Mutating a minibinder against a PAS domain-containing protein

The target is a PAS domain-containing protein from Gammaproteobacteria.

Target sequence: MSDQFEMAEFHWLMDILQTIDVGLVVLDREYNIKLWNSFMENHSGLRPDQTKNQNLFSLFSEIDEAWFKKKAEAVFLLKTRAFVIHEQRPYLFRFENNHPITGRADYMFQNATIIPLSNLDGSTDHICLIVYDVTRAATNQSDLQKLLSQNSSS

Starting binder sequence: SEERQIRQAVGIAYLALLWIEATEEKIVEGMSEEELEKFFKFVEKMGKKSGVPESITERFIRRFREYVRRRR

Predicted starting complex, target first:
């Protein structure tokens, strides 16, 4: 059995995932990374082979581990989605804004969803973290709030 | 819709996970034909729930059977 054959069969699935405009991360119960898509690679600078089986919190110290685990434990236990919104926490991963000259923030604002991945027997041994870049929406909301406060001062 | 796109993306990511786990953990070496058929039915069911195109799940199953055949 050759690594080239296994890479070819895996590569077509990863190619499909590269066409989506969100971050995808699969984690096991120890929060080790099992899947890391091109969105995550492009913004983190870490290739999938650098993240595979690495602990999420060891690689990304900006993530509040205790808080994230509390959210994720609910997903493992209740098998329901959890949501992280930028109004409460501006980002999970501190990624740079891709347009620093024209951007108004130094970092990407993010929403995230944590989704349980069910096994054949119905148990949950993995979760999928979906990361959305909401920087444009977040900056537009801030612009509107500034306009409203300027009008009220007049 | 955005939710359908996300559900589809999660389904495709799950297929990728299933492939990695099955091939790297040598799970297929211990699977009977009955266990393989249960696995493929799960792949089909999960793909439909996630909105993954049938062509993708069929290709997954075909390539996975080919992988298993080479290891036996």
């Amino acid at each position: 059995m050759s690594d080239q054959f296994e890479m070819a069969e895996f590569h077509w699935l990863m190619d499909i995932l590269q066409t989506i405009d969100v971050g995808l991360v699969v984690l096991d119960r120890e929060y080790n990374i099992k899947l890391w898509n091109s969105f995550m690679e492009n913004h983190s600078g870490l290739r999938p082979d650098q993240t595979k089986n690495q602990n999420l919190f060891s690689l990304f110290s900006e993530i509040d581990e205790a808080w994230f685990k509390k959210k994720a434990e609910a997903v493992f236990l209740l098998k329901t989605r959890a949501f992280v919104i930028h109004e409460q926490r501006p980002y999970l991963f501190r990624f740079e804004n891709n347009h620093p000259i024209t951007g108004r923030a130094d970092y990407m604002f993010q929403n995230a969803t944590i989704i349980p991945l069910s096994n054949l027997d119905g148990s949950t041994d993995h979760i999928c973290l979906i990361v959305y870049d909401v920087t444009r929406a977040a900056t537009n909301q801030s612009d509107l709030q500034k306009l409203l406060s300027q009008n009220s001062s007049s | 819709s955005e939710e359908r796109q996300i559900r589809q993306a999660v389904g495709i990511a799950y297929l990728a996970l299933l492939w990695i786990e099955a091939t790297e953990e040598k799970i297929v070496e211990g699977m009977s034909e009955e266990e393989l058929e249960k696995f493929f039915k799960f792949v089909e069911k999960m793909g439909k729930k996630s909105g993954v195109p049938e062509s993708i799940t069929e290709r997954f199953i075909r390539r996975f059977r080919e992988y298993v055949r080479r290891r036996r």

Every structure and binding outcome here comes from a model's prediction, and none has been measured.

Which direction does predicted binding move with Phe60→Asn/Arg70→Lys? Downward, so the starting design remains the baseline. Both residues sit in the binder's third helix, where Phe60 rests against the target's Trp12 and Leu13, and Arg70 against its Phe5. The candidate cannot be placed reliably on the target. Asparagine is a small, polar substitute for an aromatic ring, and lysine keeps arginine's charge without its flat end, but this pair alone cannot show which change matters.

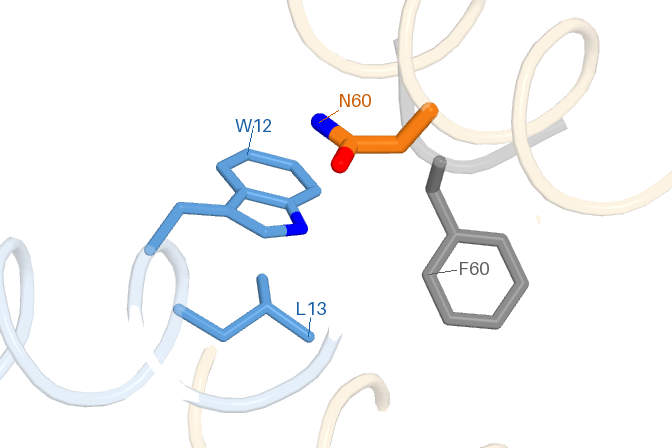
Phe60→Asn beside the target's Trp12 and Leu13, with the candidate laid onto the baseline's pose and the old side chain in gray, the new one in orange and target residues in blue. In every panel, a dashed line is a polar contact in that particular model; the text goes by what most predictions agree on, which may be fewer bonds.

Does the candidate with only Phe60→Asn lose predicted affinity for the target? Yes, affinity is expected to fall, and the baseline stays. Again no dependable complex emerges, so this mutation is enough to do harm without Lys70. The target's Trp12 and Leu13 offer a greasy surface, which a phenyl ring probably covers much better than a short amide that prefers water.

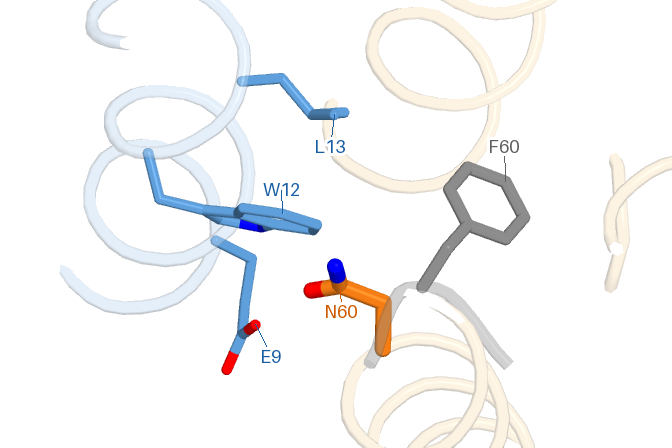
Phe60→Asn, laid onto the baseline's pose, near the target's Glu9, Trp12 and Leu13.

Arg4→Glu: keep or toss, going by predicted binding? Keep; modelled binding improves greatly, and this becomes the baseline. Neither residue, near the start of the binder's first helix, makes a steady contact with the target. The gain appears farther along that helix, where Trp19 now lies against the target's Phe5 and Glu6 and hydrogen-bonds to the Glu6 backbone. A negative charge often stabilizes the beginning of a helix, which may help here, but the contacts do not reveal how the effect reaches Trp19.

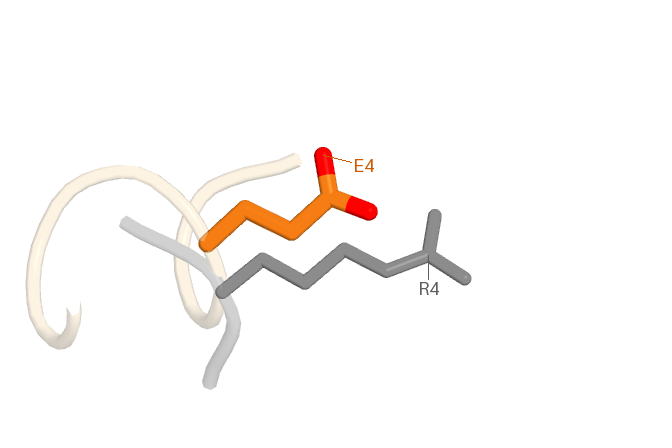
Arg4→Glu, with no target residue close enough to be drawn.

Would Ile6→Val/Val10→Ile tighten or loosen the modelled grip on the target? Loosen it, by a large margin, so neither is carried forward. These first-helix residues face the target's strands. Val6 still reaches the target's Ile130 and Tyr132, as Ile6 does, while Ile10 keeps its Ile130 contact and trades Cys128 for Ile115. Such modest changes do not explain so large a drop. The surface may be sensitive to exact side-chain shape, though the two mutations cannot be judged separately.

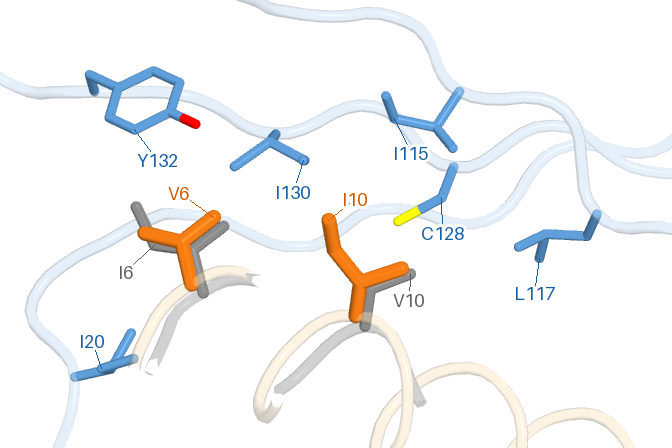
Ile6→Val/Val10→Ile among target residues including Ile115, Cys128, Ile130 and Tyr132.

Which way does computed binding move with Ile20→Phe? Sharply downward, and the mutation is dropped. Ile20, in the binder's first helix, touches the target's Phe10. Pairing two aromatic rings might seem attractive, yet the model no longer settles on a trustworthy arrangement. A plausible reading is that the larger, rigid ring does not fit the space beside Phe10.

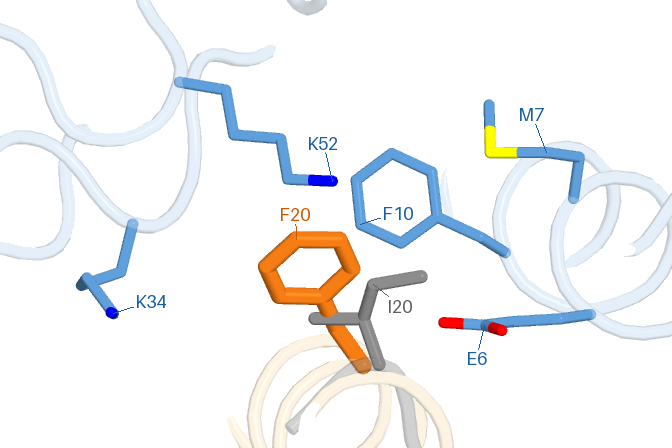
Ile20→Phe near the target's Glu6, Met7, Phe10, Lys34 and Lys52.

Is the Arg59→Leu candidate predicted to lose affinity? Yes, a great deal, and the baseline is unchanged. From the binder's third helix, Arg59 forms a salt bridge with the target's Glu9 and lies against its Trp12. With leucine, the binding position becomes uncertain. Arginine probably suits this spot because it can serve an acid and an aromatic ring at once, whereas leucine is shorter and has no charge to offer Glu9.

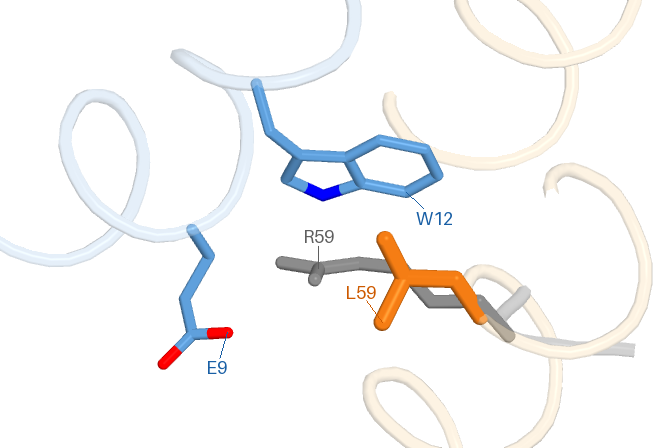
Arg59→Leu beside the target's Glu9 and Trp12.

Arg70→Gln: do the predictions say keep or toss? Toss; computed binding is much worse. Arg70, at the end of the binder's third helix, leans on the target's Phe5, which Gln70 only grazes. The binder's Ala13 gains a contact with the target's Leu17, but Trp19 loses its hold on the target's Phe5 and Glu6, including the backbone hydrogen bond. The long arginine may help hold this end of the target helix where Trp19 can reach it.

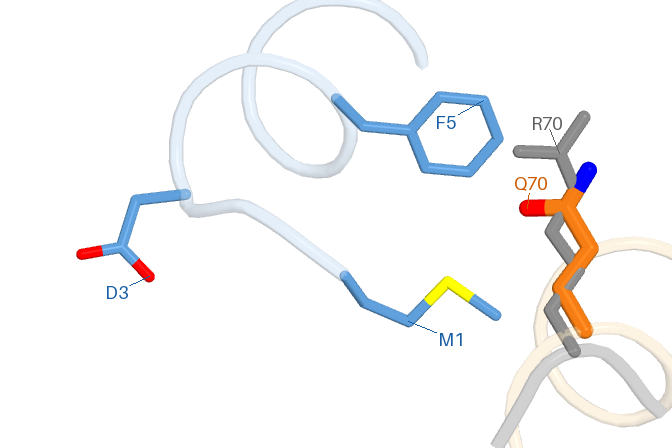
Arg70→Gln near the target's Met1, Asp3 and Phe5.

Would Ile12→Phe/Phe42→Tyr be expected to tighten or loosen the grip? Loosen it considerably, so the baseline holds. Ile12, in the binder's first helix, nestles against the target's Leu13, Ile16 and Leu17. Phe42, in the second helix, meets Asn119 and Leu120 in a target loop. The candidate has no reliable docked structure. A ring at position 12 could crowd its neighbors, or a hydroxyl at 42 could end up without a partner, and either or both might be responsible.

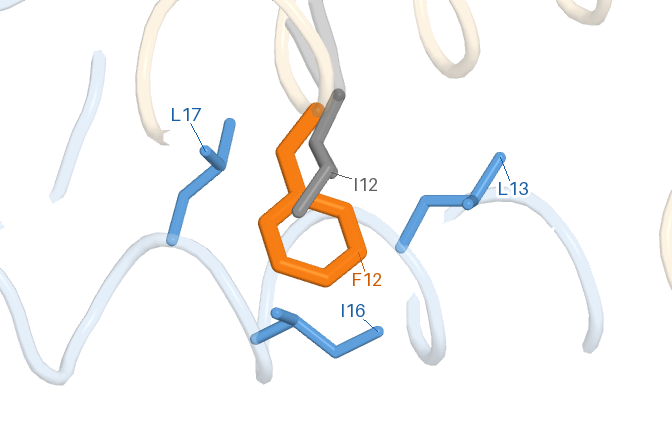
Ile12→Phe, laid onto the baseline's pose, beside the target's Leu13, Ile16 and Leu17.

In which direction does modelled binding go with Tyr14→Phe/Glu24→Gln? Far downward, and both are discarded. In the binder's first helix, Tyr14 contacts the target's Leu117 and Ser118 and hydrogen-bonds to the Ser118 backbone, while Glu24 forms a salt bridge with the target's Lys52. The candidate's placement is too uncertain to read contacts from. Each mutation preserves shape but removes a polar feature, a hydroxyl in one case and a charge in the other. Those features likely matter, though their shares are unknown.

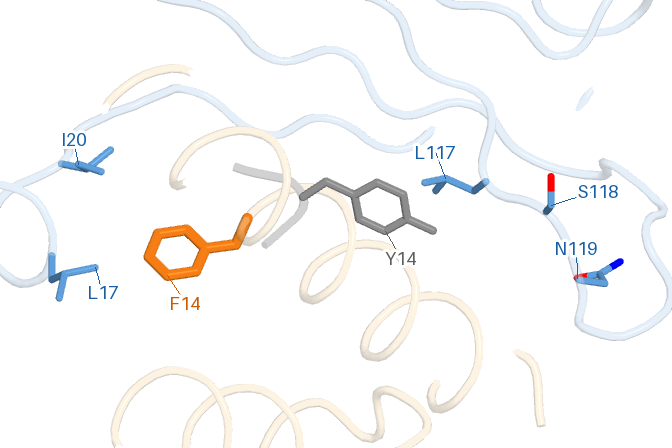
Tyr14→Phe near target residues including Leu117, Ser118 and Asn119.

Does the Arg63→Glu candidate lose affinity in the model? Yes, the predicted loss is large, and Arg63 stays. In the binder's third helix, it rests against the target's Phe5 and Glu9 and forms a salt bridge with the latter. Glu63 gives these up and merely brushes the target's Trp12. The binder's Arg70 now pairs with Glu9, and Phe60 gains contacts with the target's Trp12 and Leu13, but Trp19 lets go of Phe5 and Glu6. Placing an acid beside Glu9 probably causes repulsion and unsettles this region.

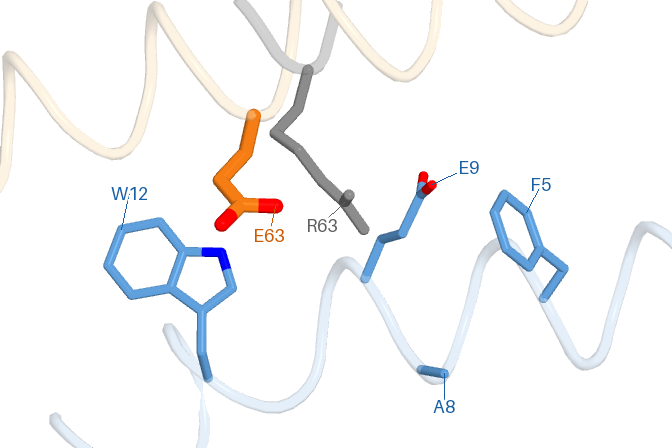
Arg63→Glu near the target's Phe5, Ala8, Glu9 and Trp12.

Tyr14→His: keep or toss, as far as computed binding goes? Keep; predicted binding improves, giving a new baseline that also carries Glu4. Histidine preserves tyrosine's contacts with the target's Leu117 and Ser118, including the backbone hydrogen bond. Nearby, the binder's Val10 gains the target's Ile115 and Ala13 gains its Leu24, while Ile56 loses its Ile16. The smaller ring may let the first helix sit closer to the target's strands while still donating a hydrogen bond, which the phenylalanine tried earlier cannot do.

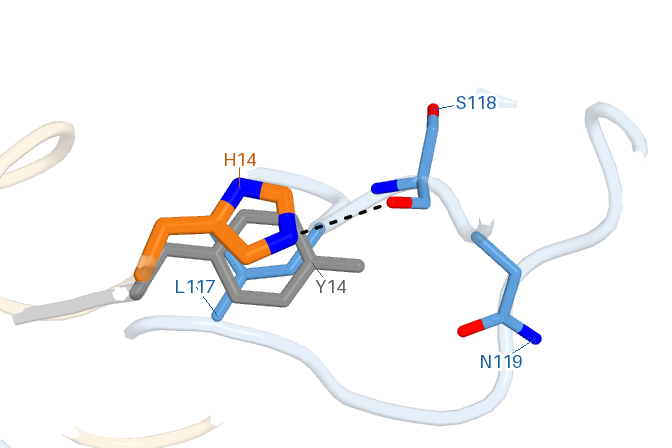
Tyr14→His beside the target's Leu117, Ser118 and Asn119.

Would Phe39→Leu tighten or loosen the predicted grip? Neither, likely, so the baseline keeps Phe39. Both side chains, in the binder's second helix, make only glancing contact with the target's Leu120. A new contact between the binder's Ala16 and the target's Leu35 brings no clear benefit. Position 39 seems to lie at the rim, where either hydrophobic residue will do.

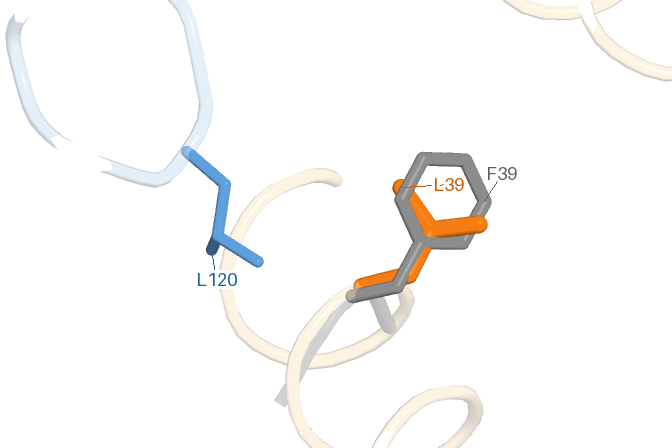
Phe39→Leu near the target's Leu120.

Where does predicted binding move with Tyr67→Trp? Nowhere much; it stays about flat, and Tyr67 is retained. Both rings, in the binder's third helix, lie against the target's Phe5 and Glu6. Tryptophan adds a hydrogen bond to Glu6, and the binder's Ala16 again picks up the target's Leu35. An extra hydrogen bond need not pay, perhaps because water already satisfies the glutamate well.

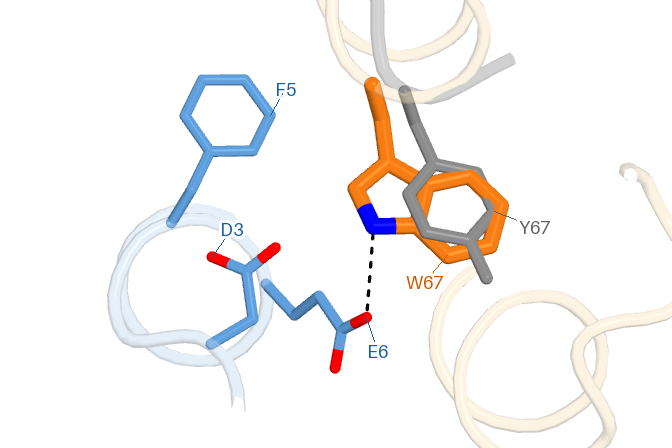
Tyr67→Trp near the target's Asp3, Phe5 and Glu6.

Is the His14→Tyr/Ile56→Trp candidate expected to lose affinity? Yes, the computed loss is large, and the baseline stands. His14 holds the target's Leu117 and Ser118, while Ile56, in the binder's third helix, touches its Trp12. No convincing complex is found for the candidate. Restoring tyrosine undoes an earlier gain, but designs with Tyr14 have docked well before. That casts suspicion on the bulky Trp56 crowding the target's Trp12, although it is not tested alone.

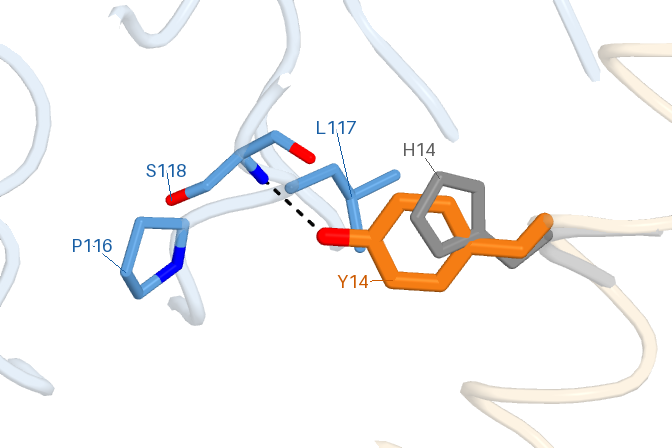
His14→Tyr near the target's Pro116, Leu117 and Ser118.

Arg63→Phe: keep or toss, by the model's account? Either, since predicted binding is about the same; the baseline continues with Arg63. Phenylalanine maintains the contacts with the target's Phe5 and Glu9 but cannot form the salt bridge. Set beside the glutamate result, this suggests that position 63 needs to cover that patch without bringing a negative charge. The salt bridge itself appears dispensable, or else the ring makes up for it.

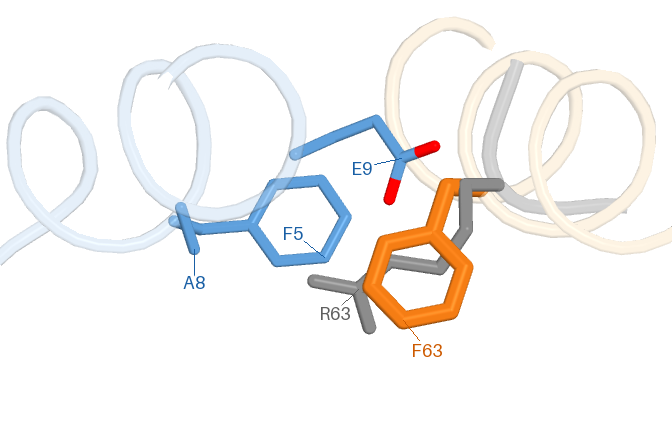
Arg63→Phe beside the target's Phe5, Ala8 and Glu9.

Would Ile20→Gln/Ser50→Asn tighten or loosen the computed grip? Tighten it, and both join Glu4 and His14 in the baseline. Gln20 keeps isoleucine's contact with the target's Phe10 and adds a hydrogen bond to the backbone of its Lys34. Position 50, in the binder's second helix, has no lasting target contact before or after, and the binder's Val10 loses the target's Cys128. A slim, flexible amide plausibly fits where phenylalanine does not. Gln20 is thus the more obvious explanation, but a contribution from Asn50 cannot be excluded.

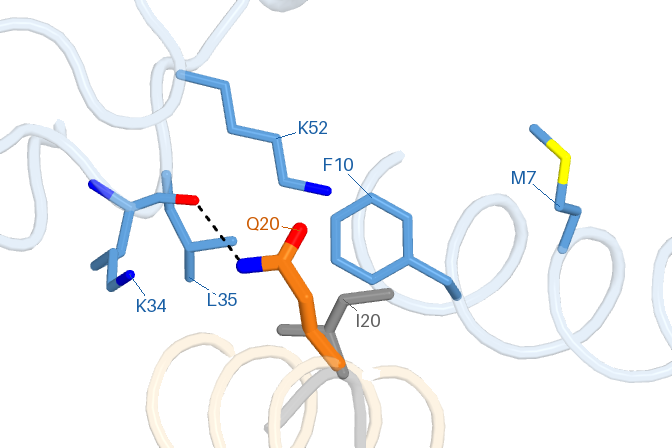
Ile20→Gln near target residues including Phe10, Lys34 and Leu35.

Which direction does modelled binding take with Trp19→Phe? Steeply downward, so Trp19 remains. It spans the target's Phe5, Glu6, Glu9 and Phe10 and hydrogen-bonds to the Glu6 backbone, whereas Phe19 reaches only Phe5. The binder's Leu15 and Ala16 also lose the target's Leu13, and Ala13 loses its Leu24. New contacts from the binder's Val10, Glu21 and Phe42 to the target's Cys128, His126 and Ser118, respectively, do not compensate. Tryptophan's broad ring and its NH donor probably anchor the target helix together.

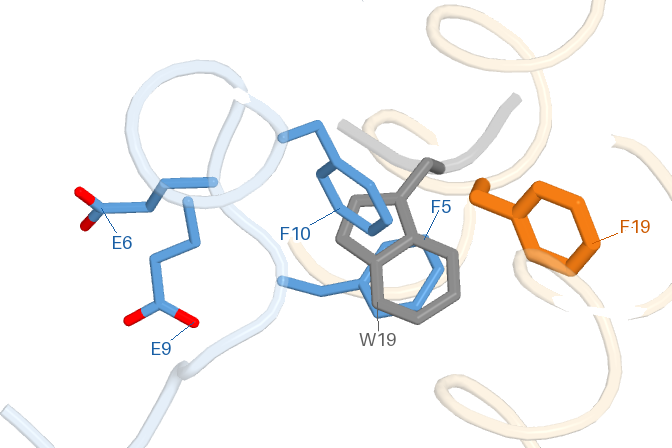
Trp19→Phe beside the target's Phe5, Glu6, Glu9 and Phe10.

Does the Leu17→His candidate lose predicted affinity? Yes, it is expected to bind less well, and the mutation is left out. Leu17, in the binder's first helix, sits against the target's Val26 and His126. Histidine keeps both, adds the target's Lys34 and hydrogen-bonds to His126. Elsewhere, the binder's Ile6 gains the target's Ile20 and Ile56 regains its Ile16, while Ala13 loses its Leu24. The added contacts do not account for a decline; burying a polar ring against Val26 may cost more than the hydrogen bond returns.

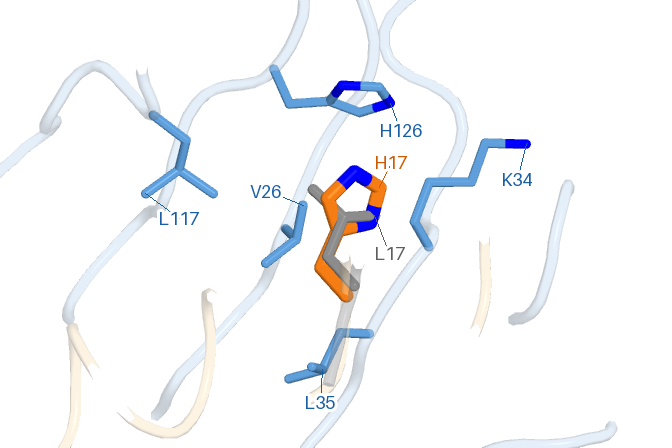
Leu17→His among target residues including Val26, Lys34 and His126.

The best design overall carries Arg4→Glu/Tyr14→His/Ile20→Gln/Ser50→Asn. Its interface is modelled with confidence, and it is predicted to bind far better than the starting design.

Final binder sequence: SEEEQIRQAVGIAHLALLWQEATEEKIVEGMSEEELEKFFKFVEKMGKKNGVPESITERFIRRFREYVRRRR

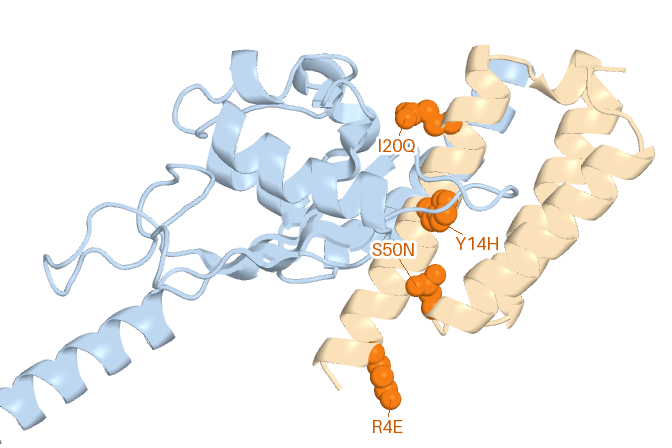
The whole final complex, with the target in pale blue, the binder in pale orange and the side chains that differ from the start as orange spheres.

For this target, the predictions favor a first helix that presents well-fitted hydrophobic side chains at binder positions 6, 10, 12 and 17, with tryptophan at 19 across the target's helix. They favor polar groups that reach the target's backbone, His14 to Ser118 and Gln20 to Lys34, the latter tested only with Asn50. Glu4 helps without touching the target. Glu24 and Phe42 are worth retaining, though each is changed only as part of a pair.

In the binder's third helix, the predictions favor Arg59 against the target's Glu9 and Trp12, Phe60 against its Leu13, and Arg70 against its Phe5. Position 63 accepts arginine or phenylalanine, and 67 tyrosine or tryptophan. They disfavor an acid at 63, polar replacements at 17 and 60, a smaller ring at 19, shorter uncharged residues at 59 and 70, and an aromatic ring at 20, with added bulk at 12 and 56 also suspect.